The target is a metal-binding protein from Pseudomonadota.

Target sequence: MTLHSNRIETTRESASPLSRRSLLMAAAVMALPAWAATSAQPGTGVVEVWKSPSCGCCKDWVAHLESNGFKVKVHDEGNTDARVRLGMPIRYGSCHTARVDGYVLEGHVPVREIRRLLKERPKAVGLAVPAMPVGSPGMDGPEYGGRKDPYDVLLIARDGGSSVYQAYR

Starting minibinder: MSIESLEEVIRLLNEAEELVKSGASKREIKRVLYKIKRVVGDDKAMREFVYDLLLFADQGDNKMLLKYIAFFRKYVKKKLEEELSQ

Predicted structure:
Amino acid sequence: MTLHSNRIETTRESASPLSRRSLLMAAAVMALPAWAATSAQPGTGVVEVWKSPSCGCCKDWVAHLESNGFKVKVHDEGNTDARVRLGMPIRYGSCHTARVDGYVLEGHVPVREIRRLLKERPKAVGLAVPAMPVGSPGMDGPEYGGRKDPYDVLLIARDGGSSVYQAYR
Amino acid sequence: MSIESLEEVIRLLNEAEELVKSGASKREIKRVLYKIKRVVGDDKAMREFVYDLLLFADQGDNKMLLKYIAFFRKYVKKKLEEELSQ
């Protein structure tokens, strides 16, 4: 039997169909940005915040969120029950506890890390800034004279451990 | 809460503040905070302030202790003023 089966062999495997389809499929698969665009936008969900009445730094943190496009609902009933209910370990505790899109935010978490969290969507409880470091959002009014103490934004794992999500110096 | 209880909370908050400023131990500070907890009883808002103070005492965060003692004292003084104006 002669080579009629071969006359299309090498030309066809390198031919336009595979190259054209591979380019189109790779571009189409990589060009599904609609999924990413819908999941990372600020203000997609309401940020629920639990704080004690008359907490000024908590109020200033809420203002930081609002000035950056987040919608906030405040519960002036303290955060002790919310912290327990939402699964944030008390050793990371601060003056307020919040929830957004299934994540917990403890303390003065910057909007930059909130946006990163909502974009990356790691398997985690959420983020914490323990205590109230001077220079963190809501702890940065003129009474601090521009002072910035170092602090970490911690990523809180479901087992209660933590890792540094972002360091501020 | 009675006027007498509100006045006692203010006195205990002043005592806690003095202990923090003088470098007292966590145990000494928390002893006063537990006295405040007993006086406030089931008052939900005041209990939350006490829980905040206990948290910051456990963290060793004296700056936040002093800040929240002041917040709580302001809240209690407002409540006392309301009761005295009845």

All structures and binding effects here are model predictions, not experimental findings.

The first mutant combines E48Y in the binder's helix 3 with K63Q in helix 4, and predicted affinity decreases. In the starting design, E48 lies against target G78 and hydrogen-bonds to target T80, while K63 sits near the like charge of target R147. The mutant cannot be placed reliably on the target. A bulky ring may fit poorly at 48, but either edit could be responsible.

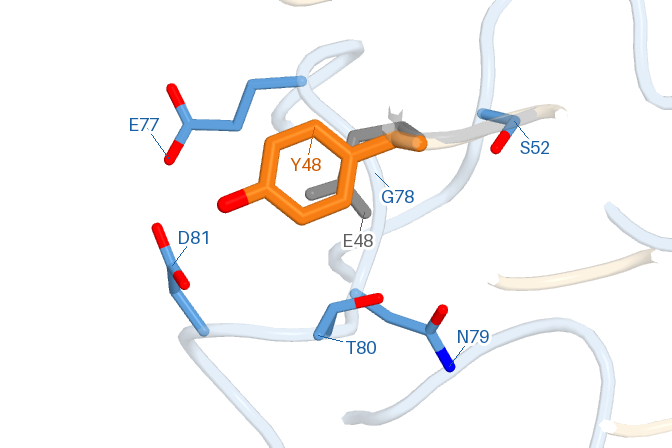
E48Y overlaid on the earlier design's pose near target G78, N79 and T80, with the old side chain gray, the new one orange and target residues blue. Dashes in these pictures mark polar contacts in a single prediction; only those that persist from model to model count as bonds in the text.

D61S with M64I is predicted to strengthen binding. Binder position 61 is in a loop and only grazes the target with either side chain. On helix 4, isoleucine keeps methionine's contact with target M132, perhaps with less flexibility to lose on binding. Binder F56 also gains a contact with target S94, and K63 is no longer close to target R147. The edits' effects cannot be separated, and both go into the working design.

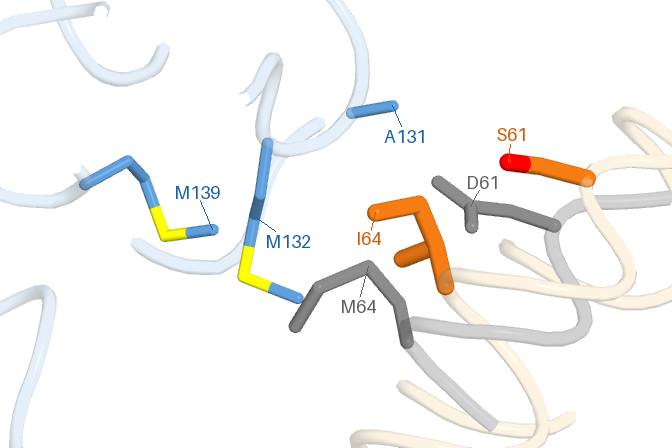
M64I and D61S with target A131, M132 and M139.

With E48L, computed binding goes down sharply. In the working design, the glutamate rests on target G78 and hydrogen-bonds to the backbone of N79 and T80, as well as the T80 side chain. Leucine's side chain can make none of these bonds, and no dependable pose emerges. This part of the target seems to need a polar partner.

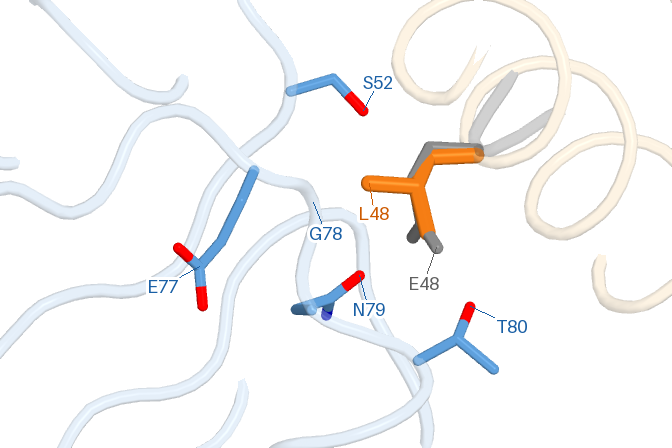
E48L overlaid on the earlier design's pose, beside target G78, N79 and T80.

Pairing F49V with F56Y, both on helix 3, gives a poorer predicted binder. Position 49 only brushes the target before and after. Binder F56 sits against target S94, C95 and M132, whereas tyrosine keeps just the latter two, and binder L55 and Q59 lose their contacts with target G93. The extra hydroxyl may disturb the fit along this loop, though F49V could contribute.

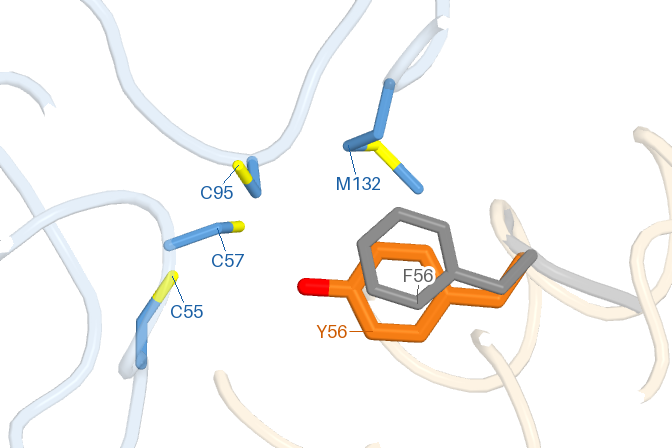
F56Y near target C55, C57, C95 and M132, with the old binder overlaid on the new pose.

Next comes F49D alone, and predicted affinity increases greatly. Phenylalanine hardly reaches target S52 and P53, but aspartate hydrogen-bonds to both S52 and S54. A short carboxylate is a natural partner for two serine hydroxyls, which probably explains the gain. Binder D52 also picks up a contact with target C95, and binder F56 with target A131. F49D joins the working design.

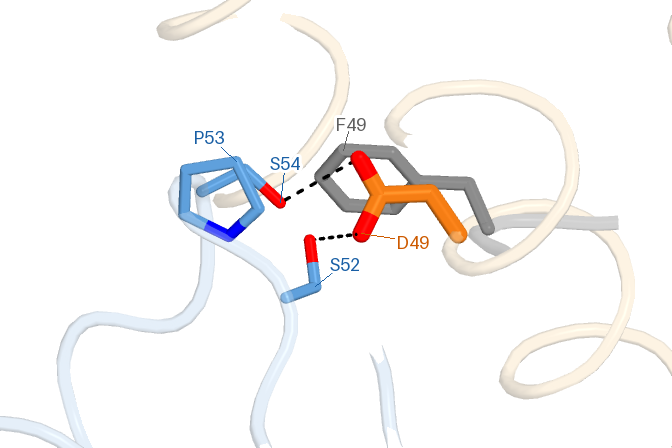
F49D beside target S52, P53 and S54.

I64W plus Y68L, both on helix 4, is expected to hurt badly. Tryptophan touches target A131 as well as M132, while leucine keeps tyrosine's contact with target M132 but loses C55. Binder L55 also comes away from target S94, and K67 from target Y144. Crowding at 64, loss of the ring at 68, or both could account for this.

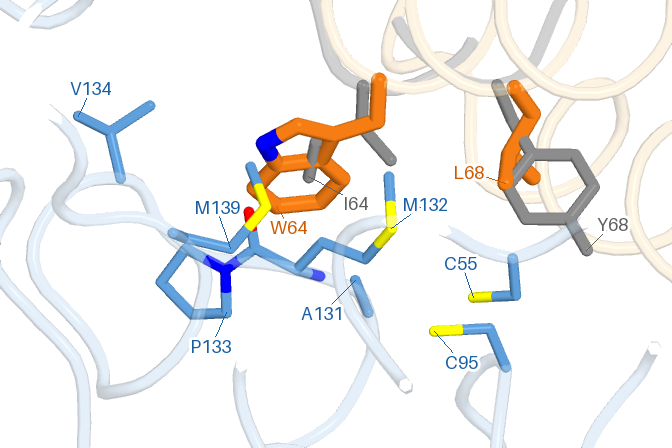
I64W and Y68L with target C55, A131 and M132.

The mutant carrying L55F and K67L is a much poorer predicted binder. On helix 3, the larger residue at 55 trades target S94 for I90, and on helix 4, position 67 trades target Y144 for M139. Binder D52 and F56 lose target C95, and Q59 loses its hydrogen bond to the backbone of target G93. The new hydrophobic contacts apparently do not make up for a looser fit against this loop.

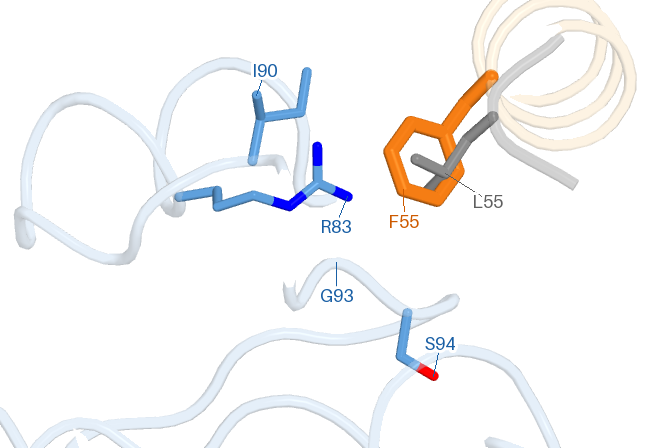
L55F among target R83, I90, G93 and S94.

On its own, K67A is predicted to weaken binding severely. Lysine's long side chain lies against target Y144, while alanine only skims target A131 and M132. The binder shifts, and its E48 loses the bonds to the backbone of target N79 and T80. The lysine's reach, and perhaps its charge, may therefore help set the whole binder's orientation.

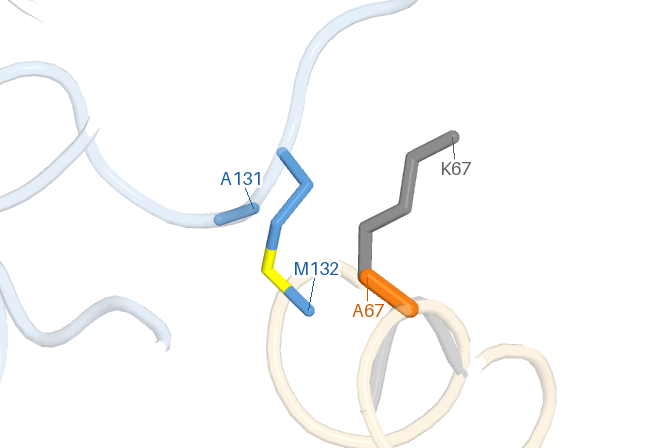
K67A near target A131 and M132, with the old binder overlaid on the new pose.

K63R leaves computed binding about the same. Either side chain forms a salt bridge with target D149 while sitting near the positive target R147, so the balance of attraction and repulsion presumably changes little. The working design keeps lysine.

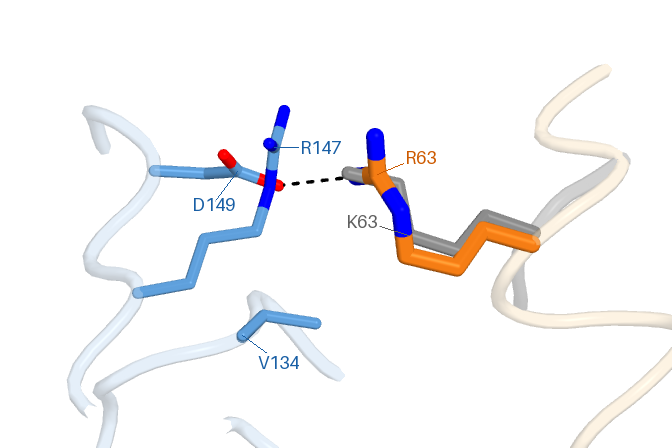
K63R with target V134, R147 and D149.

When F56I is combined with F71N, predicted affinity decreases steeply. In the working design, F56 nestles among target S94, C95, A131 and M132, and F71 on helix 4 covers target G56 and C57. Without the two rings, the model finds no trustworthy placement. Lost packing surface is a likely cause, but this mutant cannot show how much each ring matters.

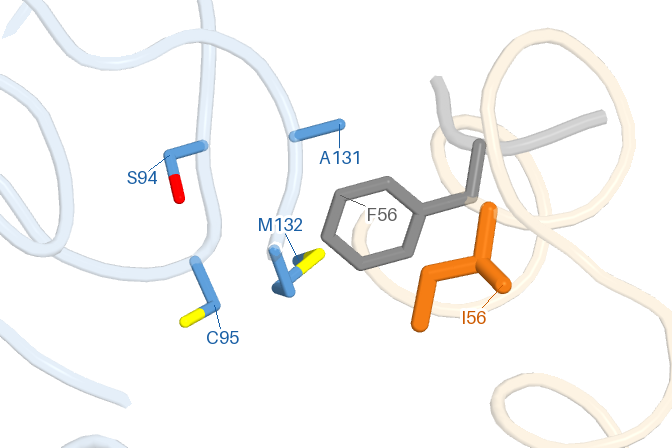
F56I with target S94, C95, A131 and M132.

F71L tests one of those positions alone, and computed binding goes far down. Leucine makes no lasting contact with the target, and the loss spreads along helix 4, as binder Y68 leaves target C55 and binder Y75 leaves target P53. Being hydrophobic is apparently not enough here. Glycine leaves its backbone exposed, so target G56 probably suits a broad, flat ring better than a branched side chain.

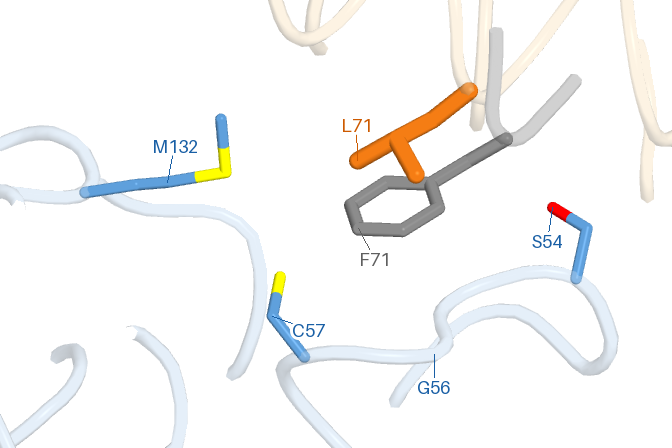
F71L near target S54, G56 and C57.

Together, E48T and F71V are expected to hurt. Threonine preserves much of glutamate's role, touching target G78 and bonding to the N79 backbone and T80 side chain, but it misses the T80 backbone. Valine contacts target S54 instead of G56 and C57. The binder settles differently, and its F56 loses target S94 and C95. The penalty is smaller than for E48L or F71L alone, which the contacts do not fully explain.

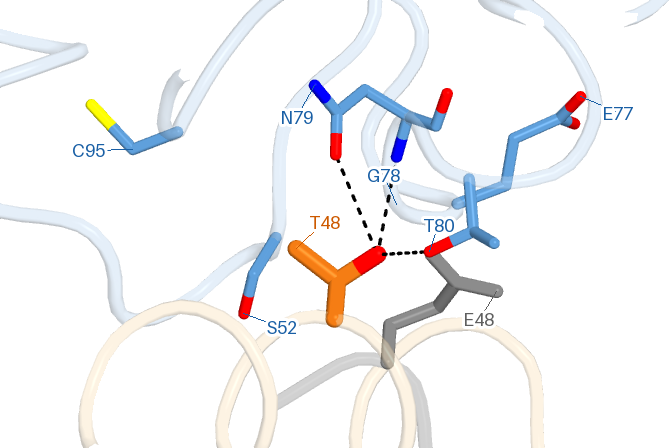
E48T with target S52, G78, N79 and T80.

F71R makes a far poorer predicted binder. Arginine reaches target G56 and adds a hydrogen bond to the backbone of target S54, but gives up C57. The pose moves, separating binder L55 from target G93 and binder F56 from target S94 and C95. A new hydrogen bond seems to be little compensation for the way phenylalanine seats the helix.

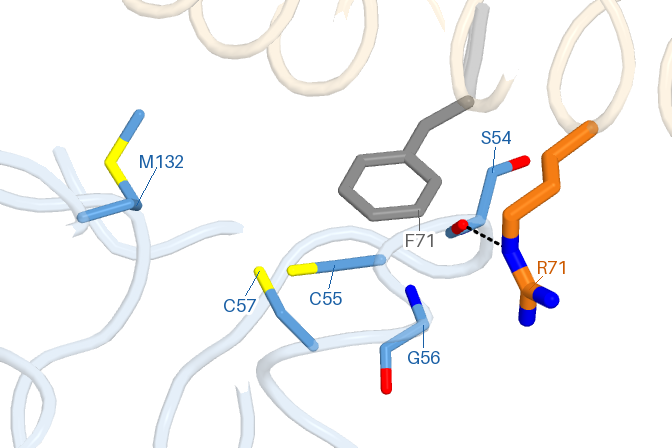
F71R beside target S54, G56 and C57.

With I64A, computed binding goes up. Alanine still touches target M132, and binder Y68 gains a contact with target C95, although Q59 loses one with target A131. A methyl group may be all this spot needs, leaving neighboring side chains room to settle. That reading also fits the earlier double mutants containing isoleucine and tryptophan here. I64A is carried into the working design.

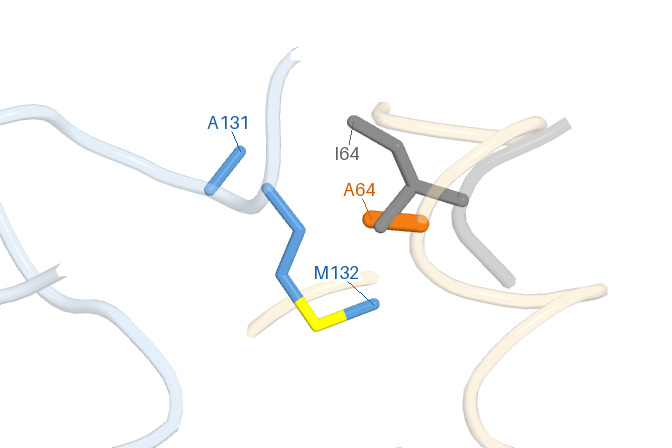
I64A next to target A131 and M132.

Predicted affinity is essentially unchanged by Y51D. The helix 3 tyrosine leans on target T80, which aspartate scarcely touches. Elsewhere, binder K67 gains target M139 and binder D52 loses target C95. The ring's contact appears to be dispensable, but with no clear gain, Y51 stays.

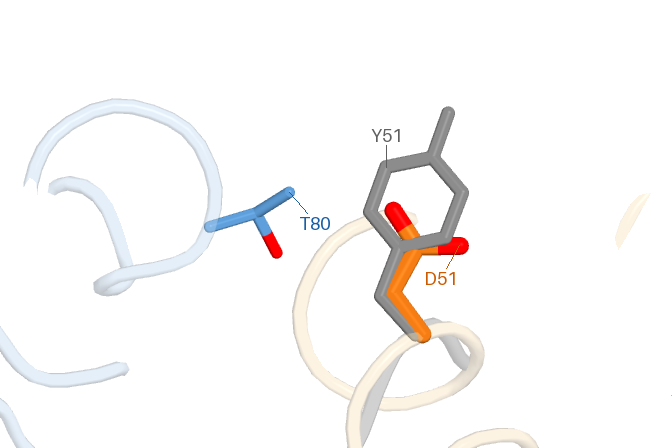
Y51D beside target T80.

Y75S is expected to neither help nor hurt. The helix 4 tyrosine rests on target P53 and S54, whereas serine drops P53, keeps S54 and forms a hydrogen bond to it. The new bond may roughly offset the lost packing, and the edit is not kept.

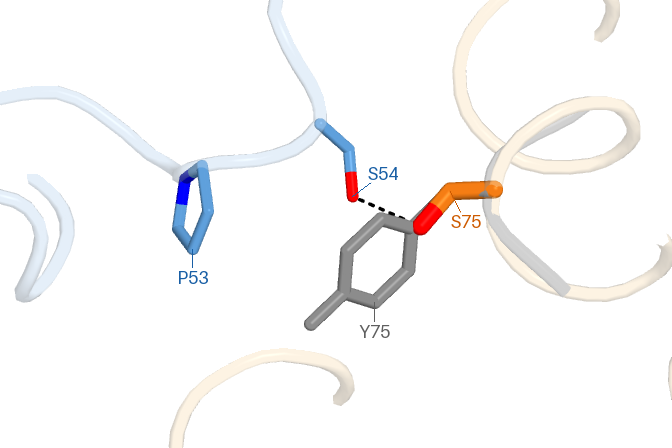
Y75S with target P53 and S54.

The best design overall carries F49D, D61S and M64A relative to the start. It is a far better predicted binder than the starting design, and its interface is modelled with confidence.

Final sequence: MSIESLEEVIRLLNEAEELVKSGASKREIKRVLYKIKRVVGDDKAMREDVYDLLLFADQGSNKALLKYIAFFRKYVKKKLEEELSQ

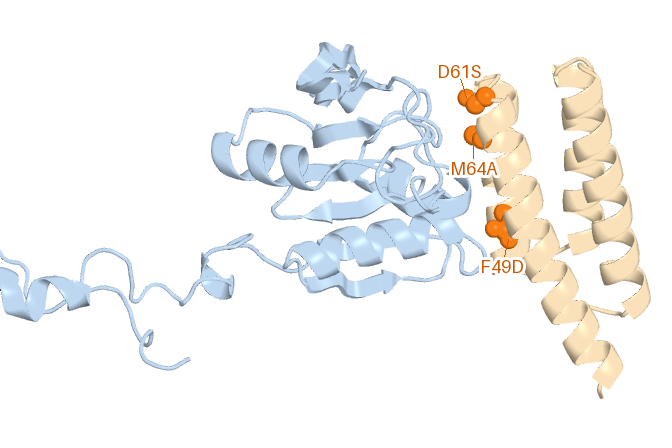
The whole final complex, with the target pale blue, the binder pale orange and the side chains changed by F49D, D61S and M64A as orange spheres.

For this target, the predictions favor a helix 3 that offers hydrogen-bond acceptors followed by a hydrophobic patch. Binder E48 bonds to target N79 and T80, and D49, the clearest single gain, bonds to target S52 and S54. Binder L55 and F56 cover the target's G93 to C95 loop, supported by D52 and Q59, with F56 also reaching target A131 and M132. Leucine and phenylalanine are the safest choices at 55 and 56, although alternatives appear only in double mutants.

On helix 4, the predictions favor a small residue at 64 against target M132, phenylalanine at 71 over target G56 and C57, and lysine at 67, which in the final model touches target M132 and forms a salt bridge with target E143. Binder Y68, against target C55, C95 and M132, also looks worth keeping, though it is never edited alone. There is more freedom at 51 and 75, and either lysine or arginine at 63 can pair with target D149. The changes to avoid are a hydrophobic residue at 48, a shortened side chain at 67, loss of the ring at 71 and, less certainly, added bulk at 55 or 64.